# Substitutions in a minibinder against an alphaproteobacterial secreted protein

The target is a secreted protein from Alphaproteobacteria.

Target sequence: MALLKQTWAVMVLLSWGSASAAGSCLPPVQPWMPTNADDVQEYADLLRRDAETYFADVERYFRCLDQQRREVFEQAREISEEYARVLELVDGVRK

Starting binder sequence: DPESEEEDFQQLLEYLFAPKIVQNFLEDGDEEYLFEKLKVYAKFQGISEEIAEEAFDLFLELMAQ

Computed backbone of the complex, before any changes:
């Protein structure tokens, strides 16, 4: 009786670790891009820095997405193997 | 008017605390760059530079904690 309640507490504590592993990739912020000559001339240094930051952020974002893609692919491969074993069990039962 | 200024102030803080903005600031620590970005955003939104200065001062205070 008491052991069942302690397993619930352990499961709750483990869920905290899952939240920290969410692996959310932060997309880059779109920079302000004026088209009129006066704004471009006045803010040229800011525009250059914004563009450089944006392209660096795009590269980091794509690397993050590639890592997530690899992780999901590996999980899908593992699930596919487990599912194949389940189908073999079901086929053996339904003879 | 004071109610509009409070809304403007809150809008600028929400801009500064966007997760990507915070992440970039934590990485480079470039106060002048972020403040210039904030001032341009505020200008585009019709928000005074005075409110932008107040919002940025509060942001730096909160990030220092």
């Amino acid at each position: 009786m008491a052991l069942l309640k302690q397993t619930w507490a352990v499961m709750v504590l483990l869920s905290w670790g899952s939240a920290s592993a969410a692996g959310s990739c932060l997309p880059p912020v779109q920079p302000w891009m004026p088209t009129n000559a006066d704004d471009v001339q006045e803010y040229a240094d800011l525009l250059r820095r914004d563009a450089e930051t944006y392209f660096a952020d795009v590269e980091r974002y794509f690397r993050c997405l590639d890592q997530q893609r690899r992780e999901v692919f590996e999980q899908a491969r593992e699930i596919s193997e487990e599912y194949a074993r389940v189908l073999e069990l079901v086929d053996g039962v339904r003879k | 008017d004071p109610e509009s200024e409070e809304e403007d102030f809150q809008q600028l803080l929400e801009y500064l605390f966007a997760p990507k903005i915070v992440q970039n600031f934590l990485e480079d620590g470039d106060e002048e760059y972020l403040f210039e970005k904030l001032k341009v955003y505020a200008k585009f939104q019709g928000i005074s530079e005075e409110i932008a200065e107040e919002a940025f001062d509060l942001f730096l205070e909160l990030m220092a904690q």

All structures and binding outcomes here are computed predictions, not measurements.

## 1. K20A/N24L

Binder K20 touches target V29 and forms a salt bridge with target D57, to which binder N24 also hydrogen-bonds. What happens when both become nonpolar?

Result: The pair is predicted to be deleterious, and the binder cannot be placed reliably on the target. Neither new side chain can bond to D57, a plausible cause, though their separate effects are unknown.

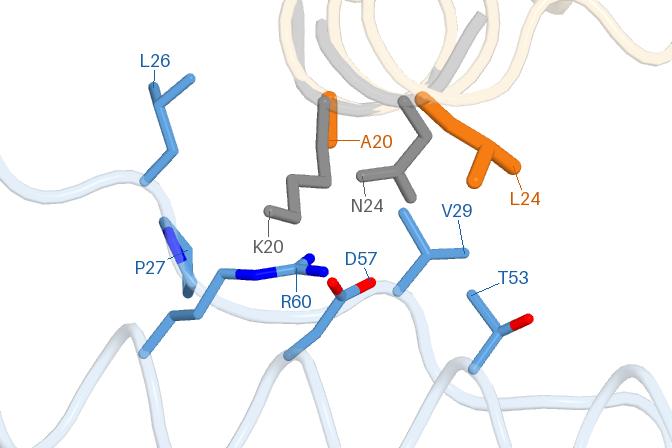
K20A/N24L near target V29, D57 and R60, with old side chains in gray, new ones in orange and target residues in blue. Here and below, any dashes link polar atoms that lie close in one sampled model; the text goes by what most predictions agree on, which may be fewer bonds.

## 2. N24R/D30G/E36Y

Binder N24 bonds to target D57, loop residue D30 pairs with target R49, and binder E36 rests against target L46. How does changing all three fare?

Result: This candidate comes out behind the starting design in the prediction, with no dependable binding geometry. Glycine gives up the charge that paired with R49, but either bulky newcomer could also be responsible.

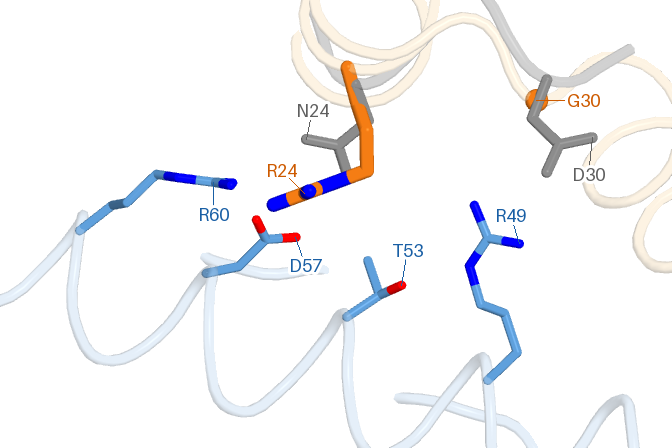
N24R and D30G beside target R49, T53 and D57.

## 3. P19V/Y33F

Binder P19 touches target L26. In helix 3, binder Y33 lies against target L46 and R49 and hydrogen-bonds to target D50 and T53. Can valine and phenylalanine stand in?

Result: A weaker binder is expected, and its position is uncertain. Phenylalanine keeps the ring but lacks the hydrogen-bonding hydroxyl, while valine removes proline's backbone constraint at the start of helix 2. Either loss might matter.

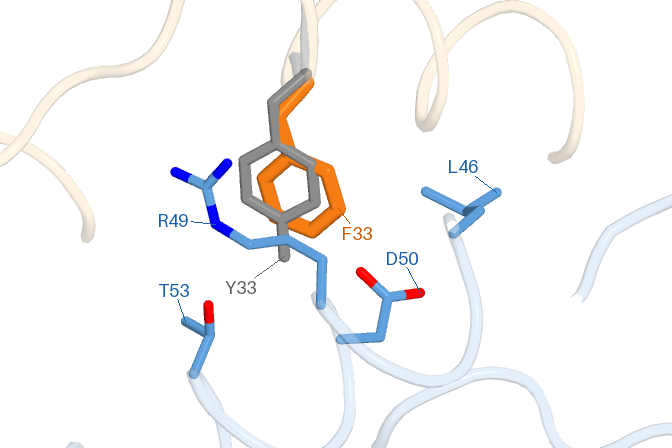
Y33F among target L46, R49, D50 and T53.

## 4. K20D/N24F

Binder K20 and N24 both make polar contacts with target D57. What follows from placing an acid and an aromatic ring there?

Result: The substitutions are predicted to be deleterious, and no trustworthy complex emerges. Aspartate may repel D57, and phenylalanine cannot supply the hydrogen bond that asparagine made.

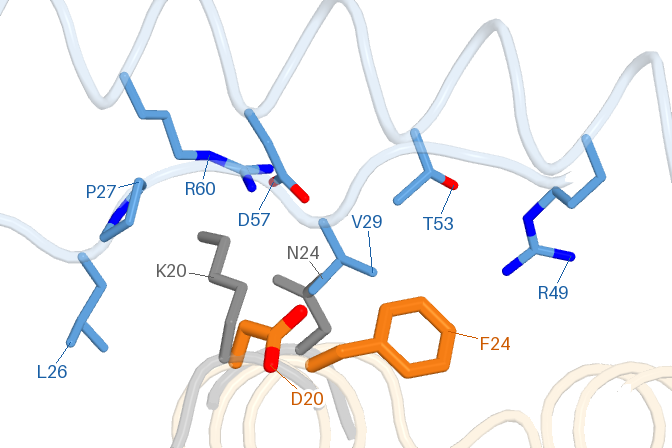
K20D/N24F near target V29, T53, D57 and R60.

## 5. Q23R

Binder Q23, in helix 2, leans on target L26. How does a longer, positively charged side chain do here?

Result: Q23R comes out behind the starting design in the prediction. The binder's placement is too uncertain for contacts to explain why, although extra positive charge near binder K20 and target R60 could be unfavorable.

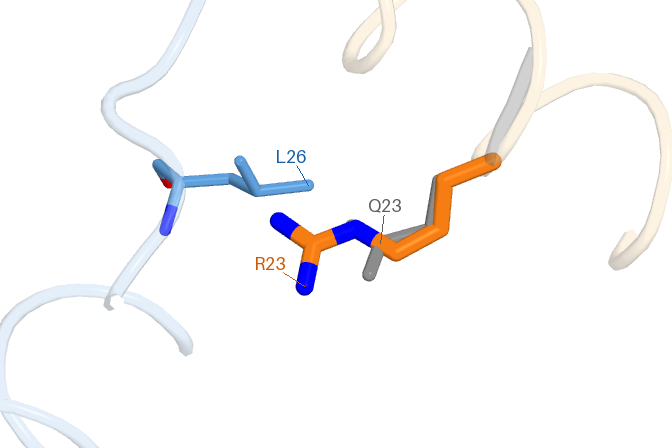
Q23R next to target L26.

## 6. K20D/E27P/E36N

Binder K20 and E27 form salt bridges with target D57 and R60 respectively, and binder E36 touches target L46. What does replacing these charged residues do?

Result: The combination is predicted to be neutral, so the starting design stays. The binder shifts: D20 touches target V29, P27 has no lasting contact, and N36 only grazes target L46. Binder Y33 loses its bond to target T53. New contacts, from binder Q23 to target R60 and binder N24 to target T53, may offset the lost salt bridges.

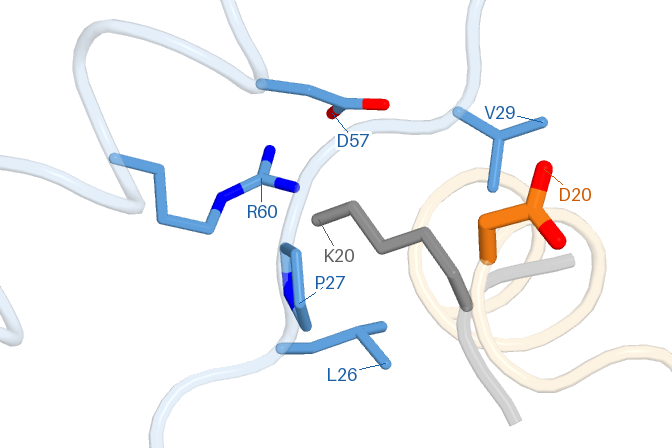
K20D with target V29, D57 and R60.

## 7. Y33Q

Binder Y33 combines packing against target L46 and R49 with hydrogen bonds to target D50 and T53. Can glutamine do the same job?

Result: This candidate is expected to be a weaker binder, and it finds no convincing placement. Because the substitution stands alone, it suggests that a flexible polar group cannot replace tyrosine's broad ring and precisely held hydroxyl.

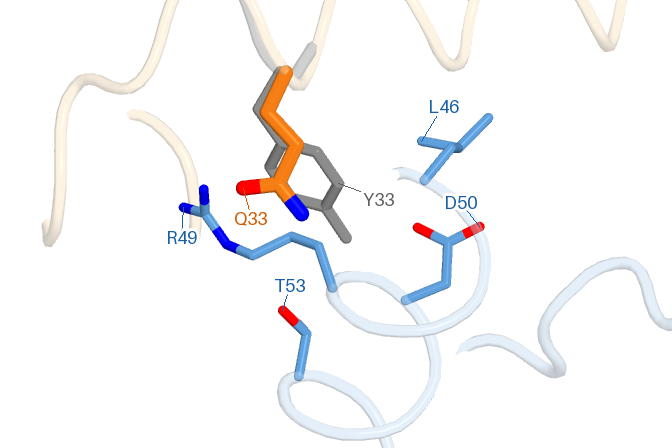
Y33Q facing target L46, R49, D50 and T53.

## 8. K20D/Y33L

Binder K20 pairs with target D57, while binder Y33 covers target L46 and bonds to target D50. How do a charge reversal and a leucine fare together?

Result: In the prediction they come out behind, leaving the binding arrangement unresolved. K20D appeared in a neutral combination in candidate 6, so suspicion falls more on leucine, which lacks both ring and hydroxyl.

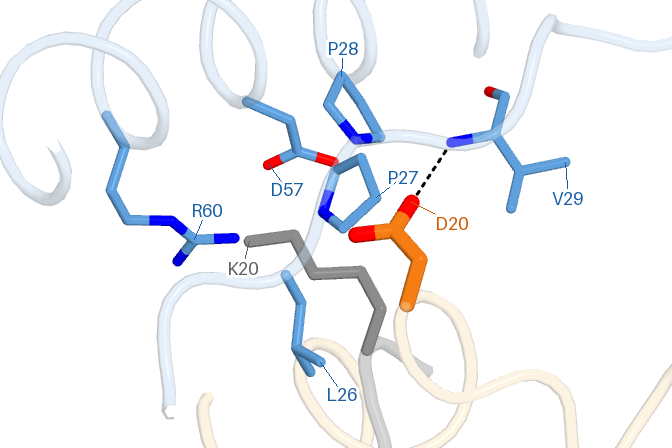
K20D near target L26, V29, D57 and R60.

## 9. Y33A/F44L

Binder Y33 sits against target L46 and R49, and binder F44, farther along helix 3, just brushes target W32. What if both aromatic residues shrink?

Result: The change is predicted to be deleterious, with no reliable contacts to inspect. Alanine removes nearly all of tyrosine's contact surface, which fits the other results at position 33, though F44L may contribute.

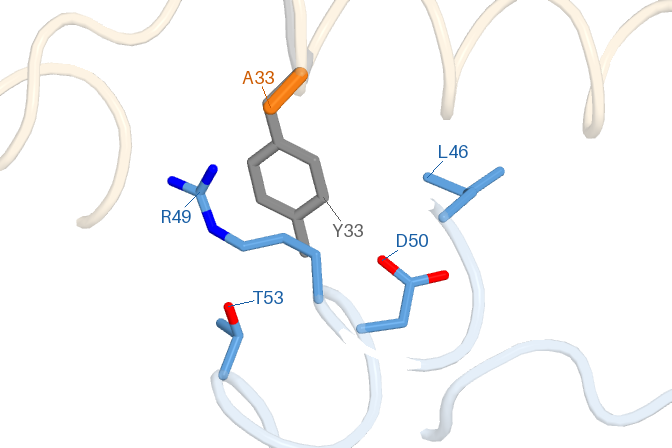
Y33A opposite target L46, R49, D50 and T53.

## 10. D30A/E36I/K37S

Binder D30 and K37 form salt bridges with target R49 and D50 respectively, and binder E36 contacts target L46. What is the effect of making all three uncharged?

Result: Weaker binding is expected, and the complex is poorly defined. Losing the partners for two adjacent target charges is a likely reason, but no single substitution can be blamed.

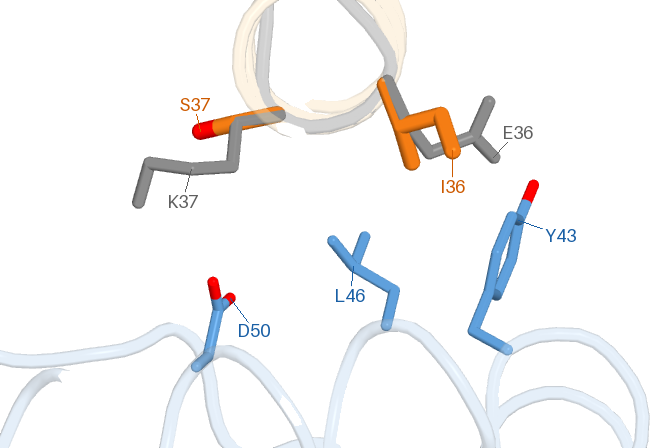
K37S and E36I beside target Y43, L46 and D50.

## 11. K20Q/E36K

Binder K20 pairs with target D57 but also lies near the positive target R60. Binder E36 touches target L46. How do glutamine and lysine compare?

Result: The candidate comes out about level in the prediction, and the starting design remains the best design so far. Q20 hydrogen-bonds to D57 and touches target L26, while K36 scarcely reaches L46. Binder I21 gains contact with target V29, and binder Y33 loses its bond to target T53. A neutral amide appears able to replace the salt bridge.

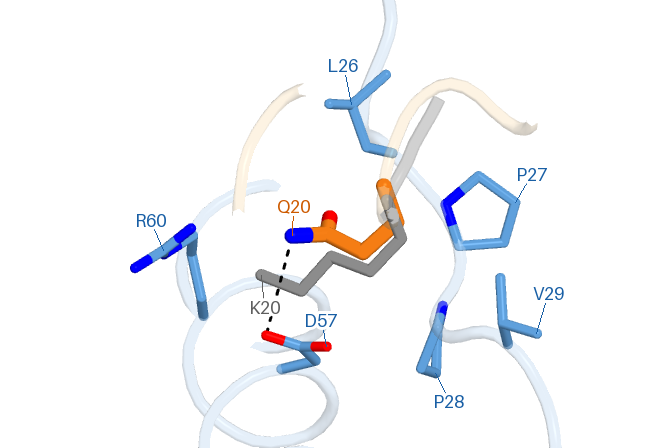
K20Q among target L26, V29, D57 and R60.

## 12. K37R/L58F

Binder K37 forms a salt bridge with target D50, whereas binder L58, in helix 4, makes no consistent target contact. What happens when both grow larger?

Result: The pair is predicted to be beneficial and is carried forward. R37 keeps the salt bridge, and F58 reaches target K5 and W8. In binder helix 1, E6 now bonds to the backbone of target M1, and F9 meets target M1 and L4. Binder K20 loses contact with target V29, and binder Y33 its bond to target T53. Wider coverage of the target's N-terminal region may explain the gain, though neither substitution is tested alone.

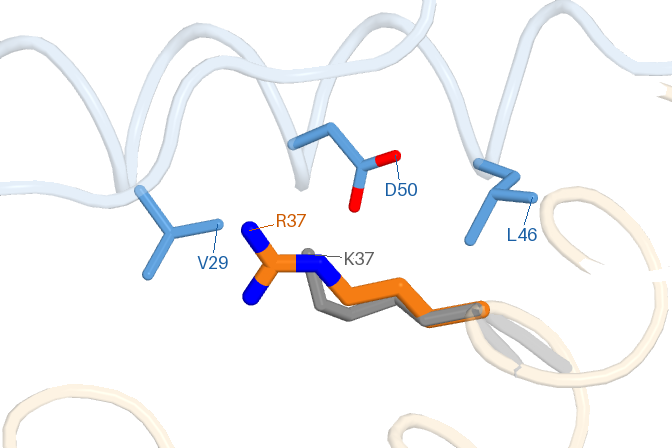
K37R near target L46 and D50.

## 13. A18N/K20Q

Binder A18, in a loop, lightly touches target V29. Binder K20 still pairs with target D57, close to target R60. What do two amides do here?

Result: They come out ahead in the prediction, and both join the best design so far. N18 remains peripheral, while Q20 bonds to the backbone of target L26 and lies against L26 and D57. Binder Q23 gains a hydrogen bond to R60 and binder E54 a salt bridge to target K5, although binder K43 loses its bond to target Y43. The backbone bond and reduced repulsion near R60 plausibly help, but a role for N18 cannot be excluded.

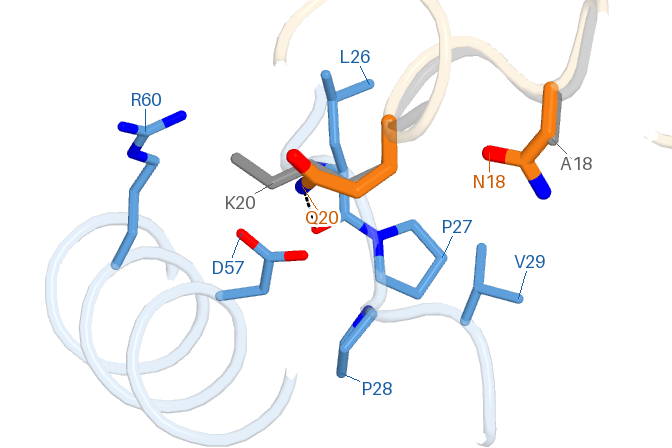
A18N/K20Q with target L26, V29, D57 and R60.

## 14. Q23R

Binder Q23 now touches target L26 and hydrogen-bonds to target R60. How does arginine fare in this background?

Result: This time Q23R is expected to give a stronger binder, and it is kept. R23 lies along both L26 and R60 despite the like charge. Binder Q20 gains contact with target V29, and the salt bridge from binder R37 to target D50 is seen again. The contrast with candidate 5 shows that context matters: with binder K20 gone, the area may tolerate another positive charge.

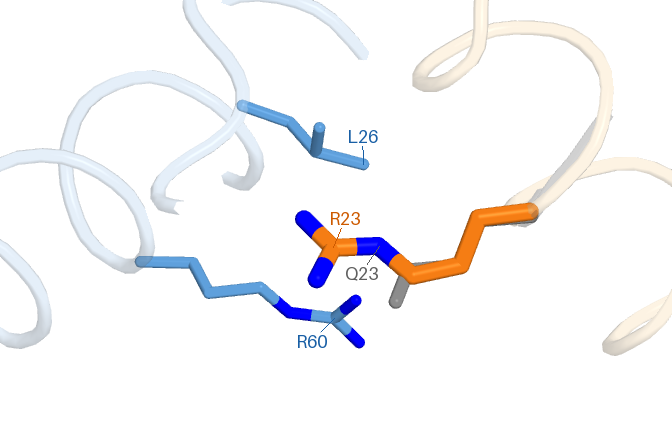
Q23R beside target L26 and R60.

## 15. P19L/V40I

Binder P19 rests on target L26, and binder V40 nestles among target W32, Y43 and L46. What comes of larger hydrophobic residues at both sites?

Result: The pair is predicted to be strongly deleterious, and the binder no longer has a credible placement. Isoleucine may overfill a snug site, or losing proline may disturb the start of helix 2. The two explanations cannot be separated.

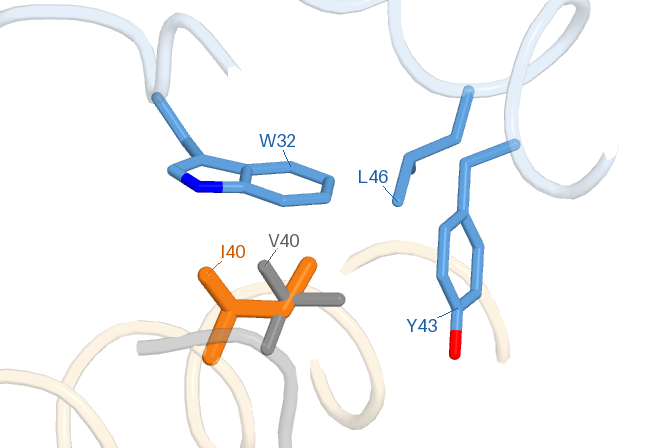
V40I among target W32, Y43 and L46.

## 16. E54D

Binder E54, in helix 4, forms a salt bridge with target K5. Does shortening the acid make a difference?

Result: E54D is predicted to be neutral and is not adopted. D54 makes no persistent target contact, suggesting that this salt bridge contributes little.

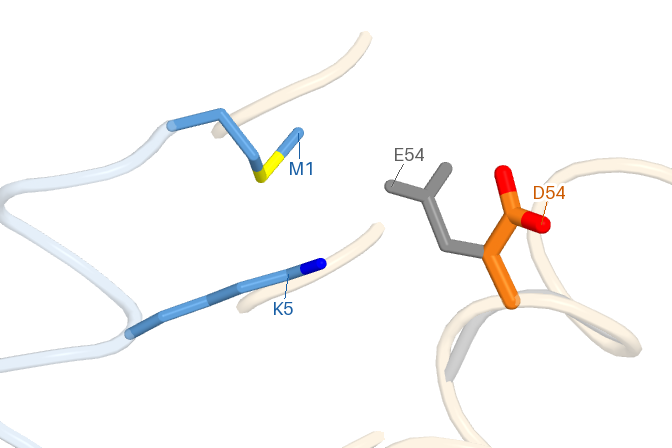
E54D near target M1 and K5.

## 17. L13M/F44V/E54D

Binder L13 contacts target W8, binder F44 contacts target W32, and binder E54 pairs with target K5. How does reshaping all three side chains turn out?

Result: The candidate comes out ahead in the prediction, and all three substitutions are carried forward. Each new residue keeps its predecessor's partner, while binder F58 loses contact with W8. Since E54D alone was neutral, flexible methionine or compact valine may fit its tryptophan better, but the contacts do not explain the gain.

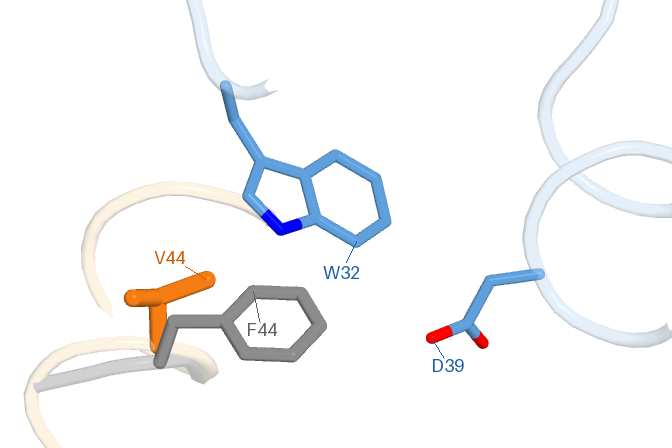
F44V beside target W32 and D39.

## 18. Q10L

Binder Q10, in helix 1, lies against target L4 and W8 and hydrogen-bonds to W8. Does leucine suit these hydrophobic neighbors?

Result: Q10L is expected to make a weaker binder. Leucine touches both residues but cannot form the hydrogen bond, a likely cost. Binder E6 also trades its bond to the backbone of target M1 for contact with L4, and binder D54 loses its salt bridge to target K5.

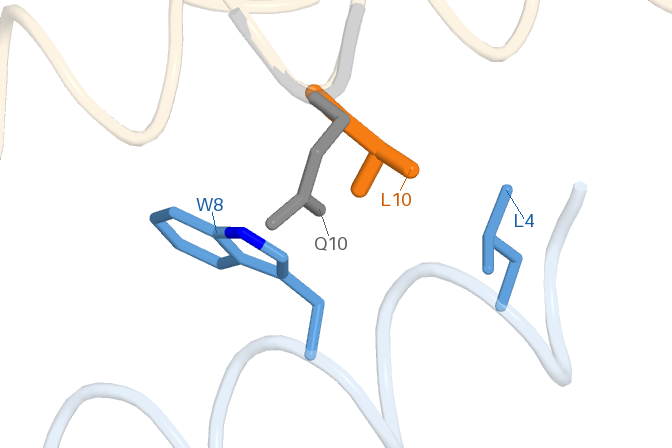
Q10L with target L4 and W8.

## 19. E5R/N24Q

Binder E5 only skims target M1, and binder N24 hydrogen-bonds to target D57. What do a charge reversal and a longer amide bring?

Result: Together they are predicted to be deleterious and are not kept. R5 still skims M1, and Q24 retains the bond. Binder Q10 loses contact with target L4, while binder E6, R23 and Y33 gain contacts with target L4, D57 and T53 respectively. These changes offer no clear explanation.

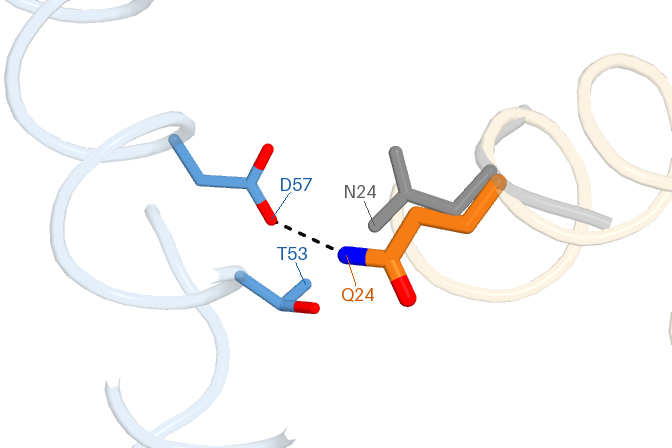
N24Q near target T53 and D57.

## What the predictions favor

The best design overall is candidate 17, carrying L13M/A18N/K20Q/Q23R/K37R/F44V/E54D/L58F. It comes out far ahead of the starting design in the prediction, with a confidently modelled interface.

Final binder sequence: DPESEEEDFQQLMEYLFNPQIVRNFLEDGDEEYLFERLKVYAKVQGISEEIAEDAFDFFLELMAQ

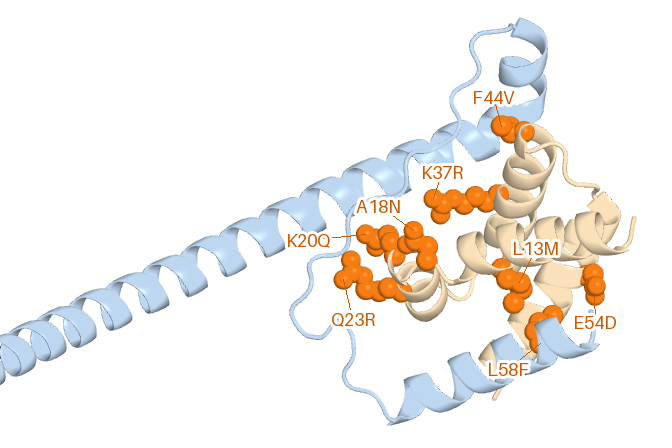
The whole final complex, with the target in pale blue, the binder in pale orange and side chains that differ from the start as orange spheres.

The predictions favor a binder that covers three target regions. At the target's N-terminal end, from M1 to V12, they favor hydrophobic side chains: binder F9, M13, F17, F58 and L62. Hydrogen bonds accompany these, from binder Q10 to target W8 and from binder E6 to the backbone of target M1.

Around target L26, V29, D57 and R60, the favored binder has proline at 19, a neutral amide at 20, a hydrophobic residue at 21 and a short amide at 24. Arginine at 23 is predicted to help only in the later background, which includes Q20.

Along the target surface from W32 to D50, the predictions favor binder Y33, with both ring and hydroxyl, and compact valines at 40 and 44. Complementary charges flank the tyrosine: binder D28 and D30 face target R49, and binder R37 faces target D50.

The clearest changes to avoid are replacing binder Y33 and trading binder Q10 for leucine. Every candidate that alters binder P19, N24, D30 or V40 also comes out behind in the prediction, although always alongside other substitutions. Binder positions 27, 36 and 54 appear more forgiving.